Binder design against a DUF3783 domain-containing protein from Lachnospiraceae

The starting design is a 73-residue, three-helix minibinder that lays its first helix against a helix and a strand of the target, a Lachnospiraceae DUF3783 domain-containing protein. Its other two helices meet the target's N-terminal end. All structures and binding outcomes here come from computational prediction, and none is measured.

Target sequence: MIKTNGEQVLLYGMKDLEKERRLKGILIRMGVRIKNVSFTQCGEKVGYLAGIKGFEPNVSMEEKEPVQEEMMILKGFSNMRLDLLLKEMKKNNARVDLKAIITENNQHWNLWELSEELRKEHEAMKQS

Starting binder sequence: EVEISKEEYEDLKEQVILILIFAEEDPGNIFVQGVKADFEKMKEEYREKGIPEEELMRDFILEFYREILEANQ

Computed backbone of the complex, before any changes:
Amino acid sequence: MIKTNGEQVLLYGMKDLEKERRLKGILIRMGVRIKNVSFTQCGEKVGYLAGIKGFEPNVSMEEKEPVQEEMMILKGFSNMRLDLLLKEMKKNNARVDLKAIITENNQHWNLWELSEELRKEHEAMKQS
Amino acid sequence: EVEISKEEYEDLKEQVILILIFAEEDPGNIFVQGVKADFEKMKEEYREKGIPEEELMRDFILEFYREILEANQ
Repeated sequence: MIKTNGEQVLLYGMKDLEKERRLKGILIRMGVRIKNVSFTQCGEKVGYLAGIKGFEPNVSMEEKEPVQEEMMILKGFSNMRLDLLLKEMKKNNARVDLKAIITENNQHWNLWELSEELRKEHEAMKQS
Repeated sequence: EVEISKEEYEDLKEQVILILIFAEEDPGNIFVQGVKADFEKMKEEYREKGIPEEELMRDFILEFYREILEANQ
């Protein structure tokens, strides 16, 4: 069996079906694992959603509106592979504004917490 | 022995189907061609053993999942 590279992308809240199809085409051809995250999983920690050892599902349920923005969460990419992915997304008109690489800190956040931080980062980049 | 959630299984099934489709369209892509080759090998083994094709896809998806788990060690 040909081995995957350990790269994965969590896709949340994609609204444009044609853009989503183009993005998945890029990921498939790159050998990247795709995980679809549902609106009901906003309370789950990023580390759990990504399958990181030591994370458990959230047994406490909160009544909150799901995150309304689309998001991409990346794990296992080298700088070179990340650059390639971003170039292919631009080339194929598959822009996703809220993107995160999983870190030691943010793996402990749920999607509400992650989205808030990504929103701030996105707005800060627009002003620089 | 591998446990897989229904959600993970369906996500991976979608990905395997897309890989096999793109393998027909992209003969130069080493990853999709490698997966196609593995699928065809298992398909021939199952045909020789008289195992139904329905079980082929399920078993291939589970084997692909095992490879992903190994890669994450």

Along the binder's first helix, Asp11, Glu14 and Gln15 hydrogen-bond to the target strand, while Leu18, Ile19 and Phe22 gather around the target's Ile28. The binder's Glu25 and Asp26 form salt bridges with the target's Arg29. Each variant is built on and compared with the baseline, the best design up to that point, and all mutations are in the binder.

Changing phenylalanine 22 to tyrosine leaves predicted binding about the same. Both rings lie against Gly25, Ile28 and Arg29 of the target helix, where glycine's lack of a side chain makes room for a flat group. The added hydroxyl finds no new partner, and the mutation is not kept.

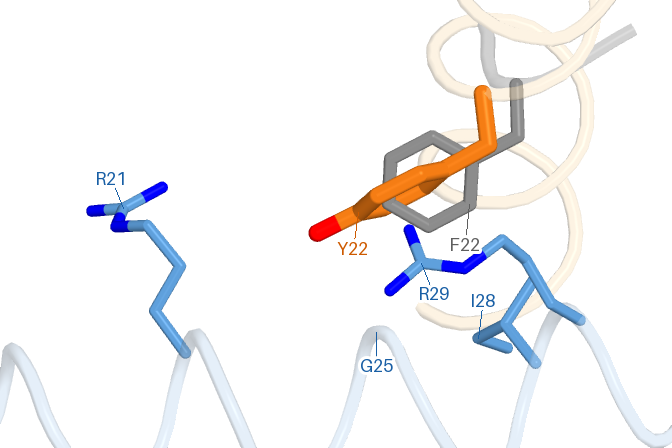
Phenylalanine 22 to tyrosine near target Gly25, Ile28 and Arg29, with the old side chain in gray, the new one in orange and target residues in blue. Throughout, dashed lines are the polar contacts of just the one model drawn; some don't hold up in repeat predictions, and the text doesn't count them.

Glutamine 15 to lysine is predicted to weaken binding sharply. The glutamine touches the target's Ile28 and Arg33 and hydrogen-bonds to the backbone of its Val32 and Ile34. With lysine, the complex cannot be modelled reliably. An amide both donates and accepts hydrogen bonds, whereas lysine only donates and brings positive charge near that arginine, which may explain the result.

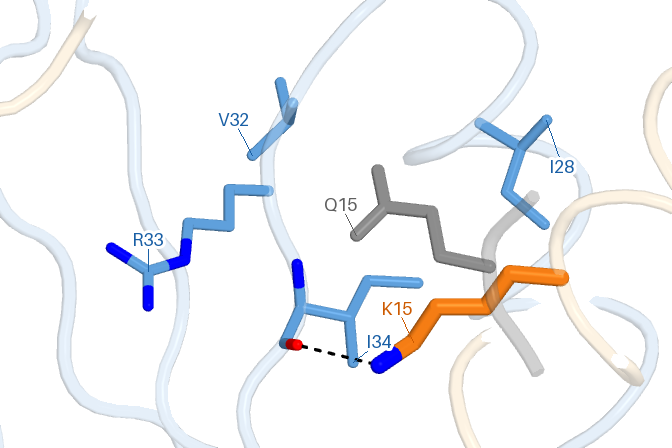
Glutamine 15 to lysine, with target Ile28, Val32, Arg33 and Ile34.

Aspartate 11 to tyrosine brings a large predicted loss. The aspartate hydrogen-bonds to both the backbone and the side chain of the target's Asn36, and the variant has no dependable placement. A long aromatic side chain probably cannot reproduce the close approach of a small carboxylate.

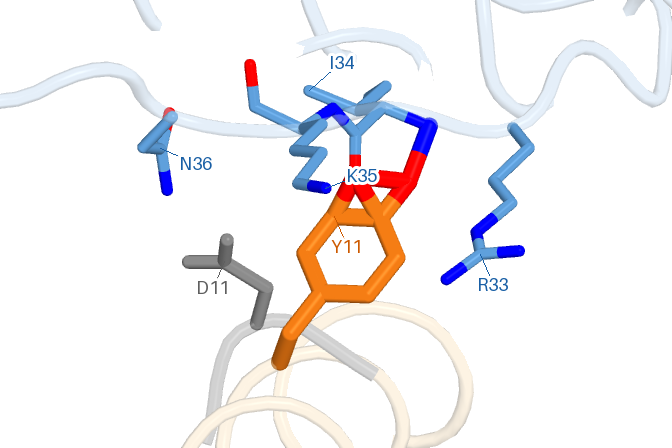
Aspartate 11 to tyrosine, beside target residues Arg33 through Asn36.

Combining aspartate 11 to asparagine, isoleucine 19 to valine and aspartate 38 to phenylalanine is expected to hurt binding. In the baseline these positions contact, respectively, the target's Asn36, its Ile28, and its Met1 and Ile2. The variant removes two negative charges and shortens a hydrophobic side chain, but its pose is uncertain and no single mutation can be blamed.

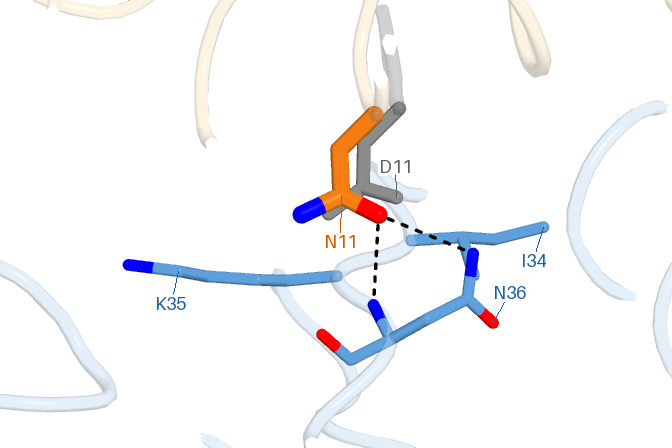
Aspartate 11 to asparagine, with target Ile34, Lys35 and Asn36.

With aspartate 11 to proline, computed binding goes down steeply, and no convincing complex emerges. Proline has no side-chain group to bond with the target's Asn36. It also lacks a backbone NH, so it may distort the first helix.

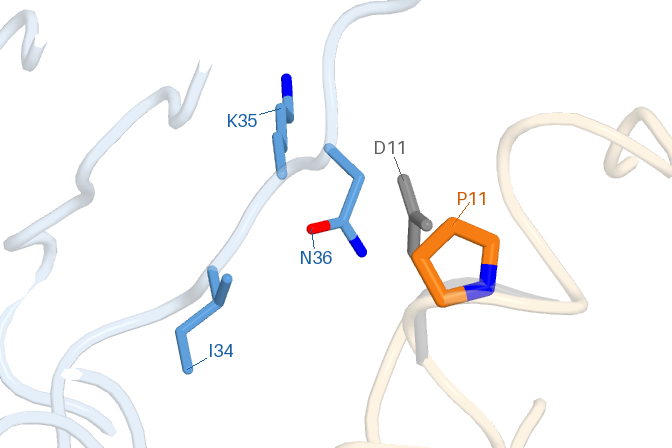
Aspartate 11 to proline, overlaid on the baseline pose near target Ile34, Lys35 and Asn36.

Aspartate 11 to proline, leucine 12 to serine and isoleucine 30 to tryptophan together are predicted to diminish binding greatly. The baseline's Leu12 rests against the target's Arg33, while its Ile30, in the second helix, only grazes the target's Ile2. The variant's placement is unresolved. Since proline alone gives a large predicted loss, little can be learned about the other two mutations.

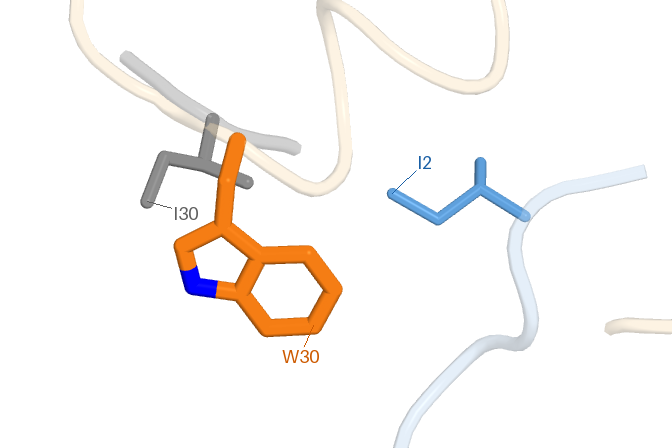
Isoleucine 30 to tryptophan, overlaid on the baseline pose beside target Ile2.

Glutamate 8 to isoleucine makes no appreciable difference to computed binding. The glutamate only brushes the target's Arg33 and Lys35, and isoleucine makes no lasting contact. Elsewhere, binder Asp38 gains a hydrogen bond to the backbone of target Met1, while binder Asp11 and Leu12 lose packing against target Asn36 and Arg33. The starting design remains the baseline.

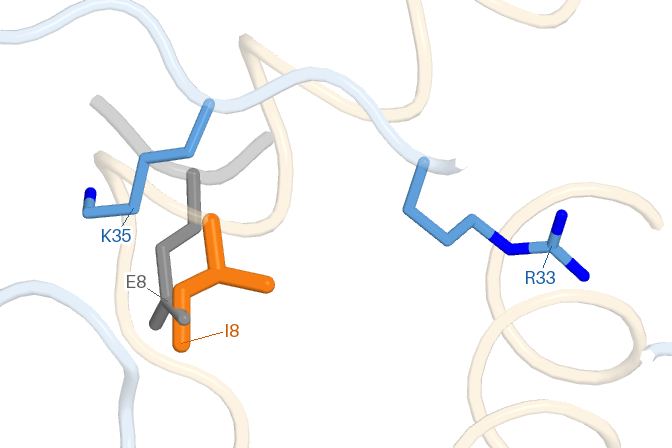
Glutamate 8 to isoleucine, with target Arg33 and Lys35.

A large predicted loss follows from asparagine 29 to tryptophan, phenylalanine 31 to glutamine and aspartate 38 to isoleucine. In the baseline, the loop asparagine and the aspartate hydrogen-bond to the target backbone at Arg29 and Ile2, and the phenylalanine packs against the target's Ile2 and Gly31. The variant has no trustworthy pose. Swapping polar and hydrophobic character at all three sites could disrupt any of these contacts.

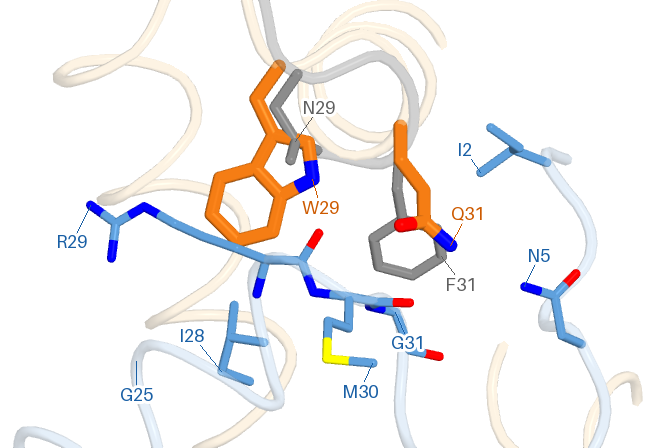
Phenylalanine 31 to glutamine and asparagine 29 to tryptophan, overlaid on the baseline pose near target Ile2, Arg29 and Gly31.

Leucine 18 to methionine, phenylalanine 31 to leucine and glycine 34 to isoleucine are jointly expected to hurt binding badly. They alter the side chains resting on the target's Ile28 and Gly31, and add bulk where the binder's glycine just reaches the target's Ile2. Shape may matter here as well as hydrophobicity, although the uncertain pose leaves the cause open.

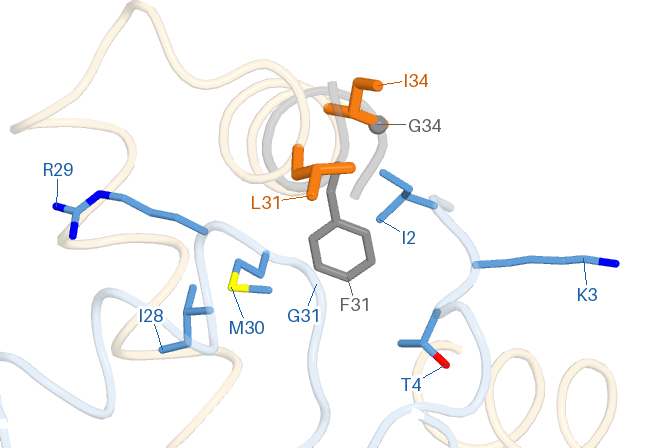
Phenylalanine 31 to leucine and glycine 34 to isoleucine, with target Ile2, Ile28 and Gly31.

Glutamine 15 to asparagine is predicted to strengthen binding greatly. The shorter amide keeps the contact with target Ile28 and the hydrogen bond to the Ile34 backbone, and now packs against Ile34 too. It gives up the target's Val32 and Arg33, and the binder's Asp11 and Leu12 lose some packing. A plausible reading is that the shorter reach lets the helix sit more comfortably against the strand. This variant becomes the baseline.

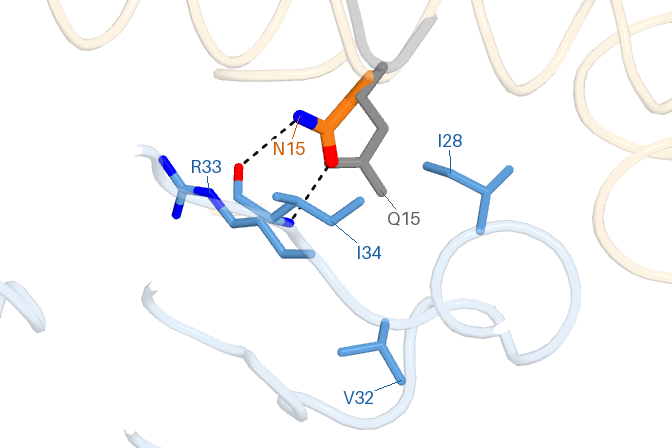
Glutamine 15 to asparagine, with target Ile28, Val32, Arg33 and Ile34.

Computed binding holds steady with aspartate 38 to tyrosine. The tyrosine still leans on the target's Met1 but drops the aspartate's hydrogen bond to its backbone, suggesting that this bond at the chain's end contributes little. The mutation is not carried forward.

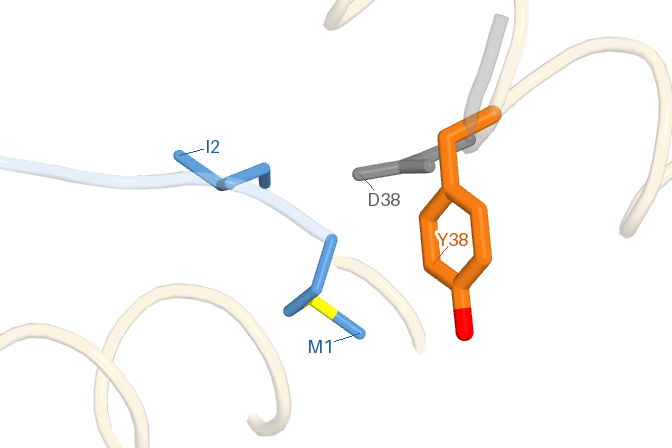
Aspartate 38 to tyrosine, beside target Met1 and Ile2.

Together, glutamate 14 to threonine, asparagine 15 to arginine and tyrosine 65 to phenylalanine are predicted to weaken binding severely. The baseline's Glu14 forms a salt bridge with target Lys24 and a hydrogen bond with target Asn36, while its Tyr65, in the third helix, scarcely reaches target Arg33. No reliable complex is found. Losing the acid and placing a long cation at position 15 are both plausible causes, but their effects are not separated.

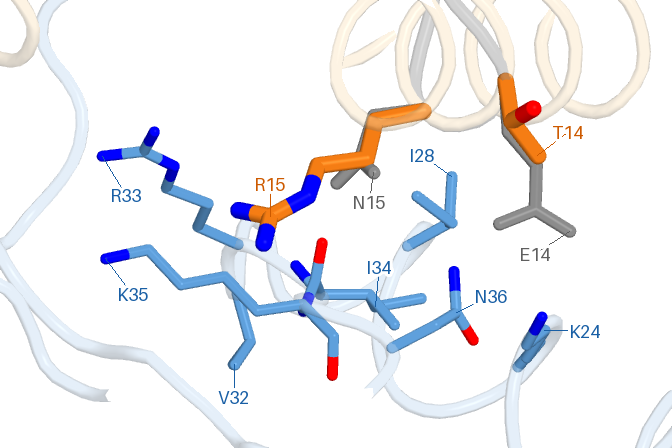
Asparagine 15 to arginine and glutamate 14 to threonine, overlaid on the baseline pose near target Lys24, Ile28, Ile34 and Asn36.

Phenylalanine 22 to tyrosine, aspartate 38 to alanine and glutamate 70 to lysine give a predicted gain. The tyrosine keeps the same target partners, alanine withdraws to a faint contact with the target's Met1 and Ile2, and position 70 has no persistent contact before or after. These contacts do not explain the gain. The tyrosine made no difference alone in the starting design, and none of the three can be singled out. All enter the baseline.

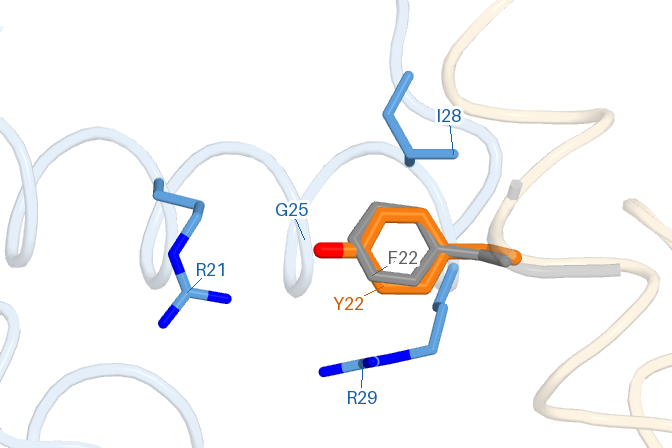
Phenylalanine 22 to tyrosine, with target Arg21, Gly25, Ile28 and Arg29.

Computed binding falls a long way with phenylalanine 31 to histidine, valine 32 to isoleucine and phenylalanine 60 to tyrosine. The histidine packs against the target's Met30 instead of its Gly31, the isoleucine stays at the fringe of the interface, and the tyrosine retains contact with target Ile2. The binder's Asn15 also loses its packing on target Ile28, and its Leu18 loses target Lys24. The combination therefore seems to unsettle the first helix from a distance.

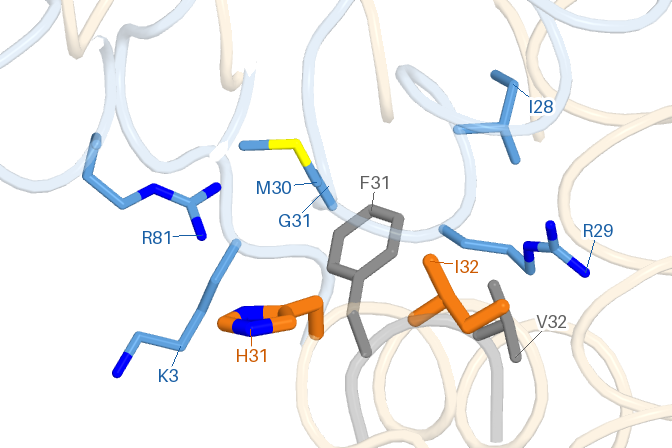
Phenylalanine 31 to histidine and valine 32 to isoleucine, with target Ile28, Arg29, Met30 and Gly31.

Asparagine 72 to glutamate is predicted to boost binding. Near the end of the third helix, the asparagine hardly reaches the target's Gly6. The longer, negatively charged glutamate packs against it and forms a salt bridge with the target's Arg33, the likely source of the gain. Binder Phe31 also picks up contact with target Thr4. The mutation joins the baseline.

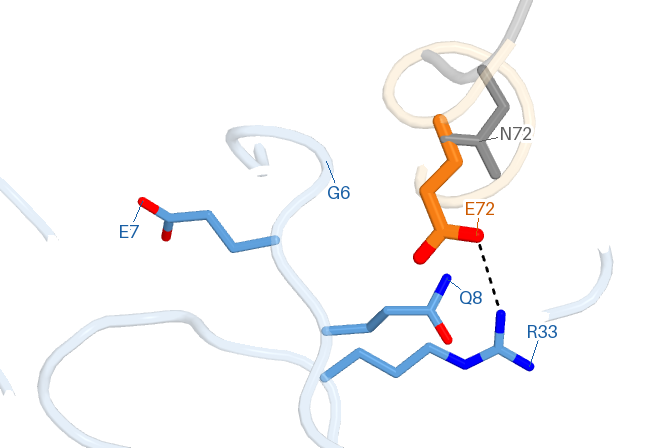
Asparagine 72 to glutamate, with target Gly6, Glu7, Gln8 and Arg33.

Glutamate 14 to leucine produces a large predicted loss. Leucine can make neither the salt bridge to target Lys24 nor the hydrogen bond to target Asn36, and it finds no stable contact. The binder's Asp11 also loses its hydrogen bonds to that asparagine, and its Leu18 leaves the lysine. New contacts from binder Glu7, Asn29 and Ala71 evidently do not compensate.

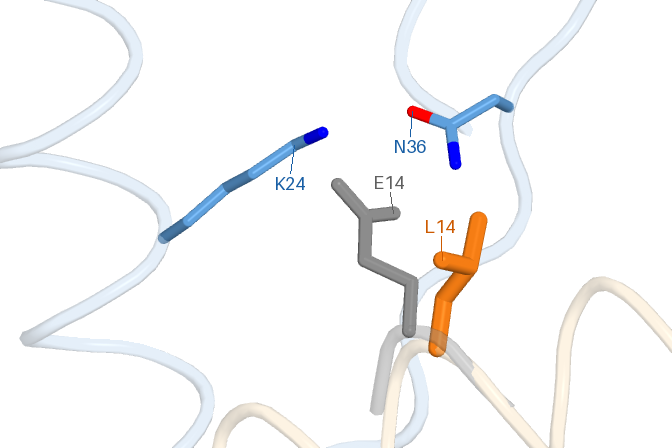
Glutamate 14 to leucine, with target Lys24 and Asn36.

Glutamate 14 to tryptophan is predicted to diminish binding markedly. The large ring makes no consistent contact either. Binder Glu8 gains a salt bridge with target Lys35, but binder Asp11, Leu18 and Phe31 all lose contacts. Taken with the leucine and threonine variants, this suggests that the carboxylate, linking the target's helix and strand, helps hold neighboring residues in place.

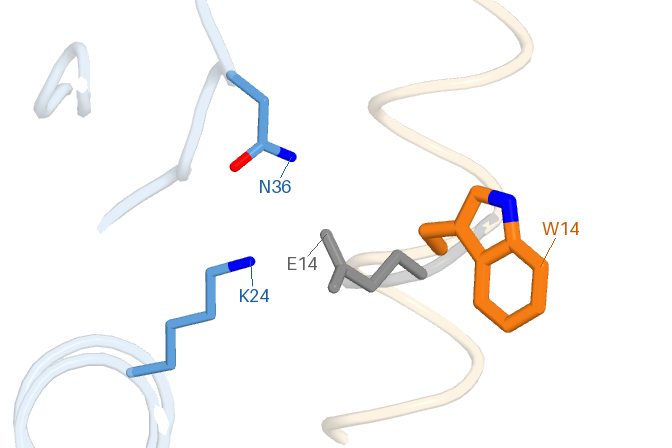
Glutamate 14 to tryptophan, with target Lys24 and Asn36.

Leucine 18 to lysine is expected to hurt binding considerably. The leucine rests against the target's Ile28 and Lys24, and the variant cannot be placed with confidence. Lysine would put a charge on a hydrophobic surface and next to another positive charge, both probably unfavorable.

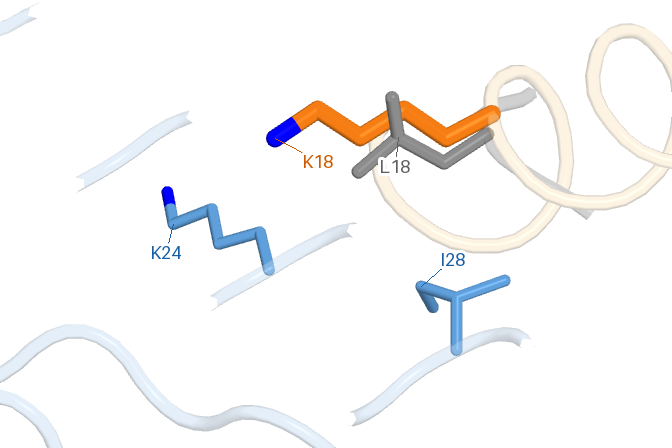
Leucine 18 to lysine, overlaid on the baseline pose beside target Lys24 and Ile28.

With asparagine 15 to leucine, isoleucine 68 to leucine and glutamate 72 to histidine, computed binding drops heavily and the pose is in doubt. The variant removes the amide that bonds to the target's Ile34 backbone, reshapes a side chain resting on its Arg33, and takes away the acid paired with that arginine. Any of these could contribute.

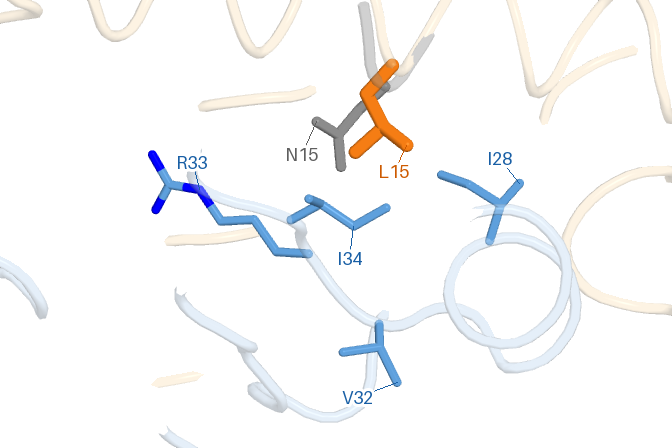
Asparagine 15 to leucine, overlaid on the baseline pose near target Ile28, Val32, Arg33 and Ile34.

The best design carries glutamine 15 to asparagine, phenylalanine 22 to tyrosine, aspartate 38 to alanine, glutamate 70 to lysine and asparagine 72 to glutamate. It is predicted to bind far more strongly than the starting design, and its interface is modelled with confidence.

Final binder sequence: EVEISKEEYEDLKENVILILIYAEEDPGNIFVQGVKAAFEKMKEEYREKGIPEEELMRDFILEFYREILKAEQ

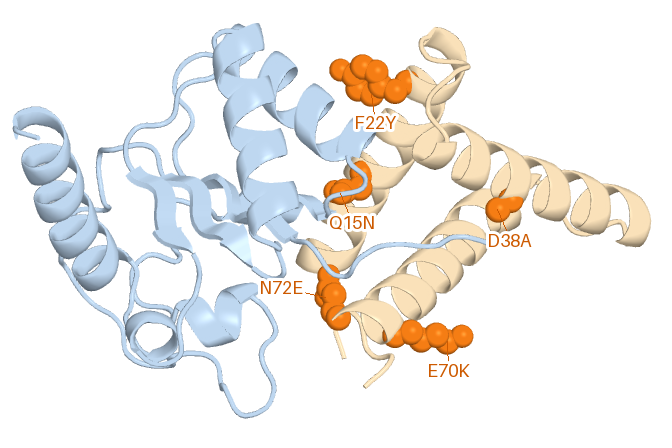
The whole final complex, with the target in pale blue, the binder in pale orange and side chains that differ from the start as orange spheres.

The predictions favor a binder whose first helix offers polar groups to the target strand and hydrophobic ones to the target helix. That means aspartate at position 11 for the target's Asn36, glutamate at 14 for its Lys24 and Asn36, and asparagine at 15 for its Ile34 backbone. The binder's Leu18, Ile19 and a phenylalanine or tyrosine at 22 cover the target's Ile28. Around this center, acids suit the target's arginines: binder Glu72 and Glu8 meet Arg33, and binder Asp26 meets Arg29, though only Glu72 is shown to bring a predicted gain. The binder's Phe31, on the target's Thr4 and Gly31, is worth retaining, with the caveat that it is only ever changed alongside other residues. Positions 8 and 38 appear tolerant. The predictions argue against proline or tyrosine at 11, hydrophobic replacements at 14, and positive charge at 15 or 18.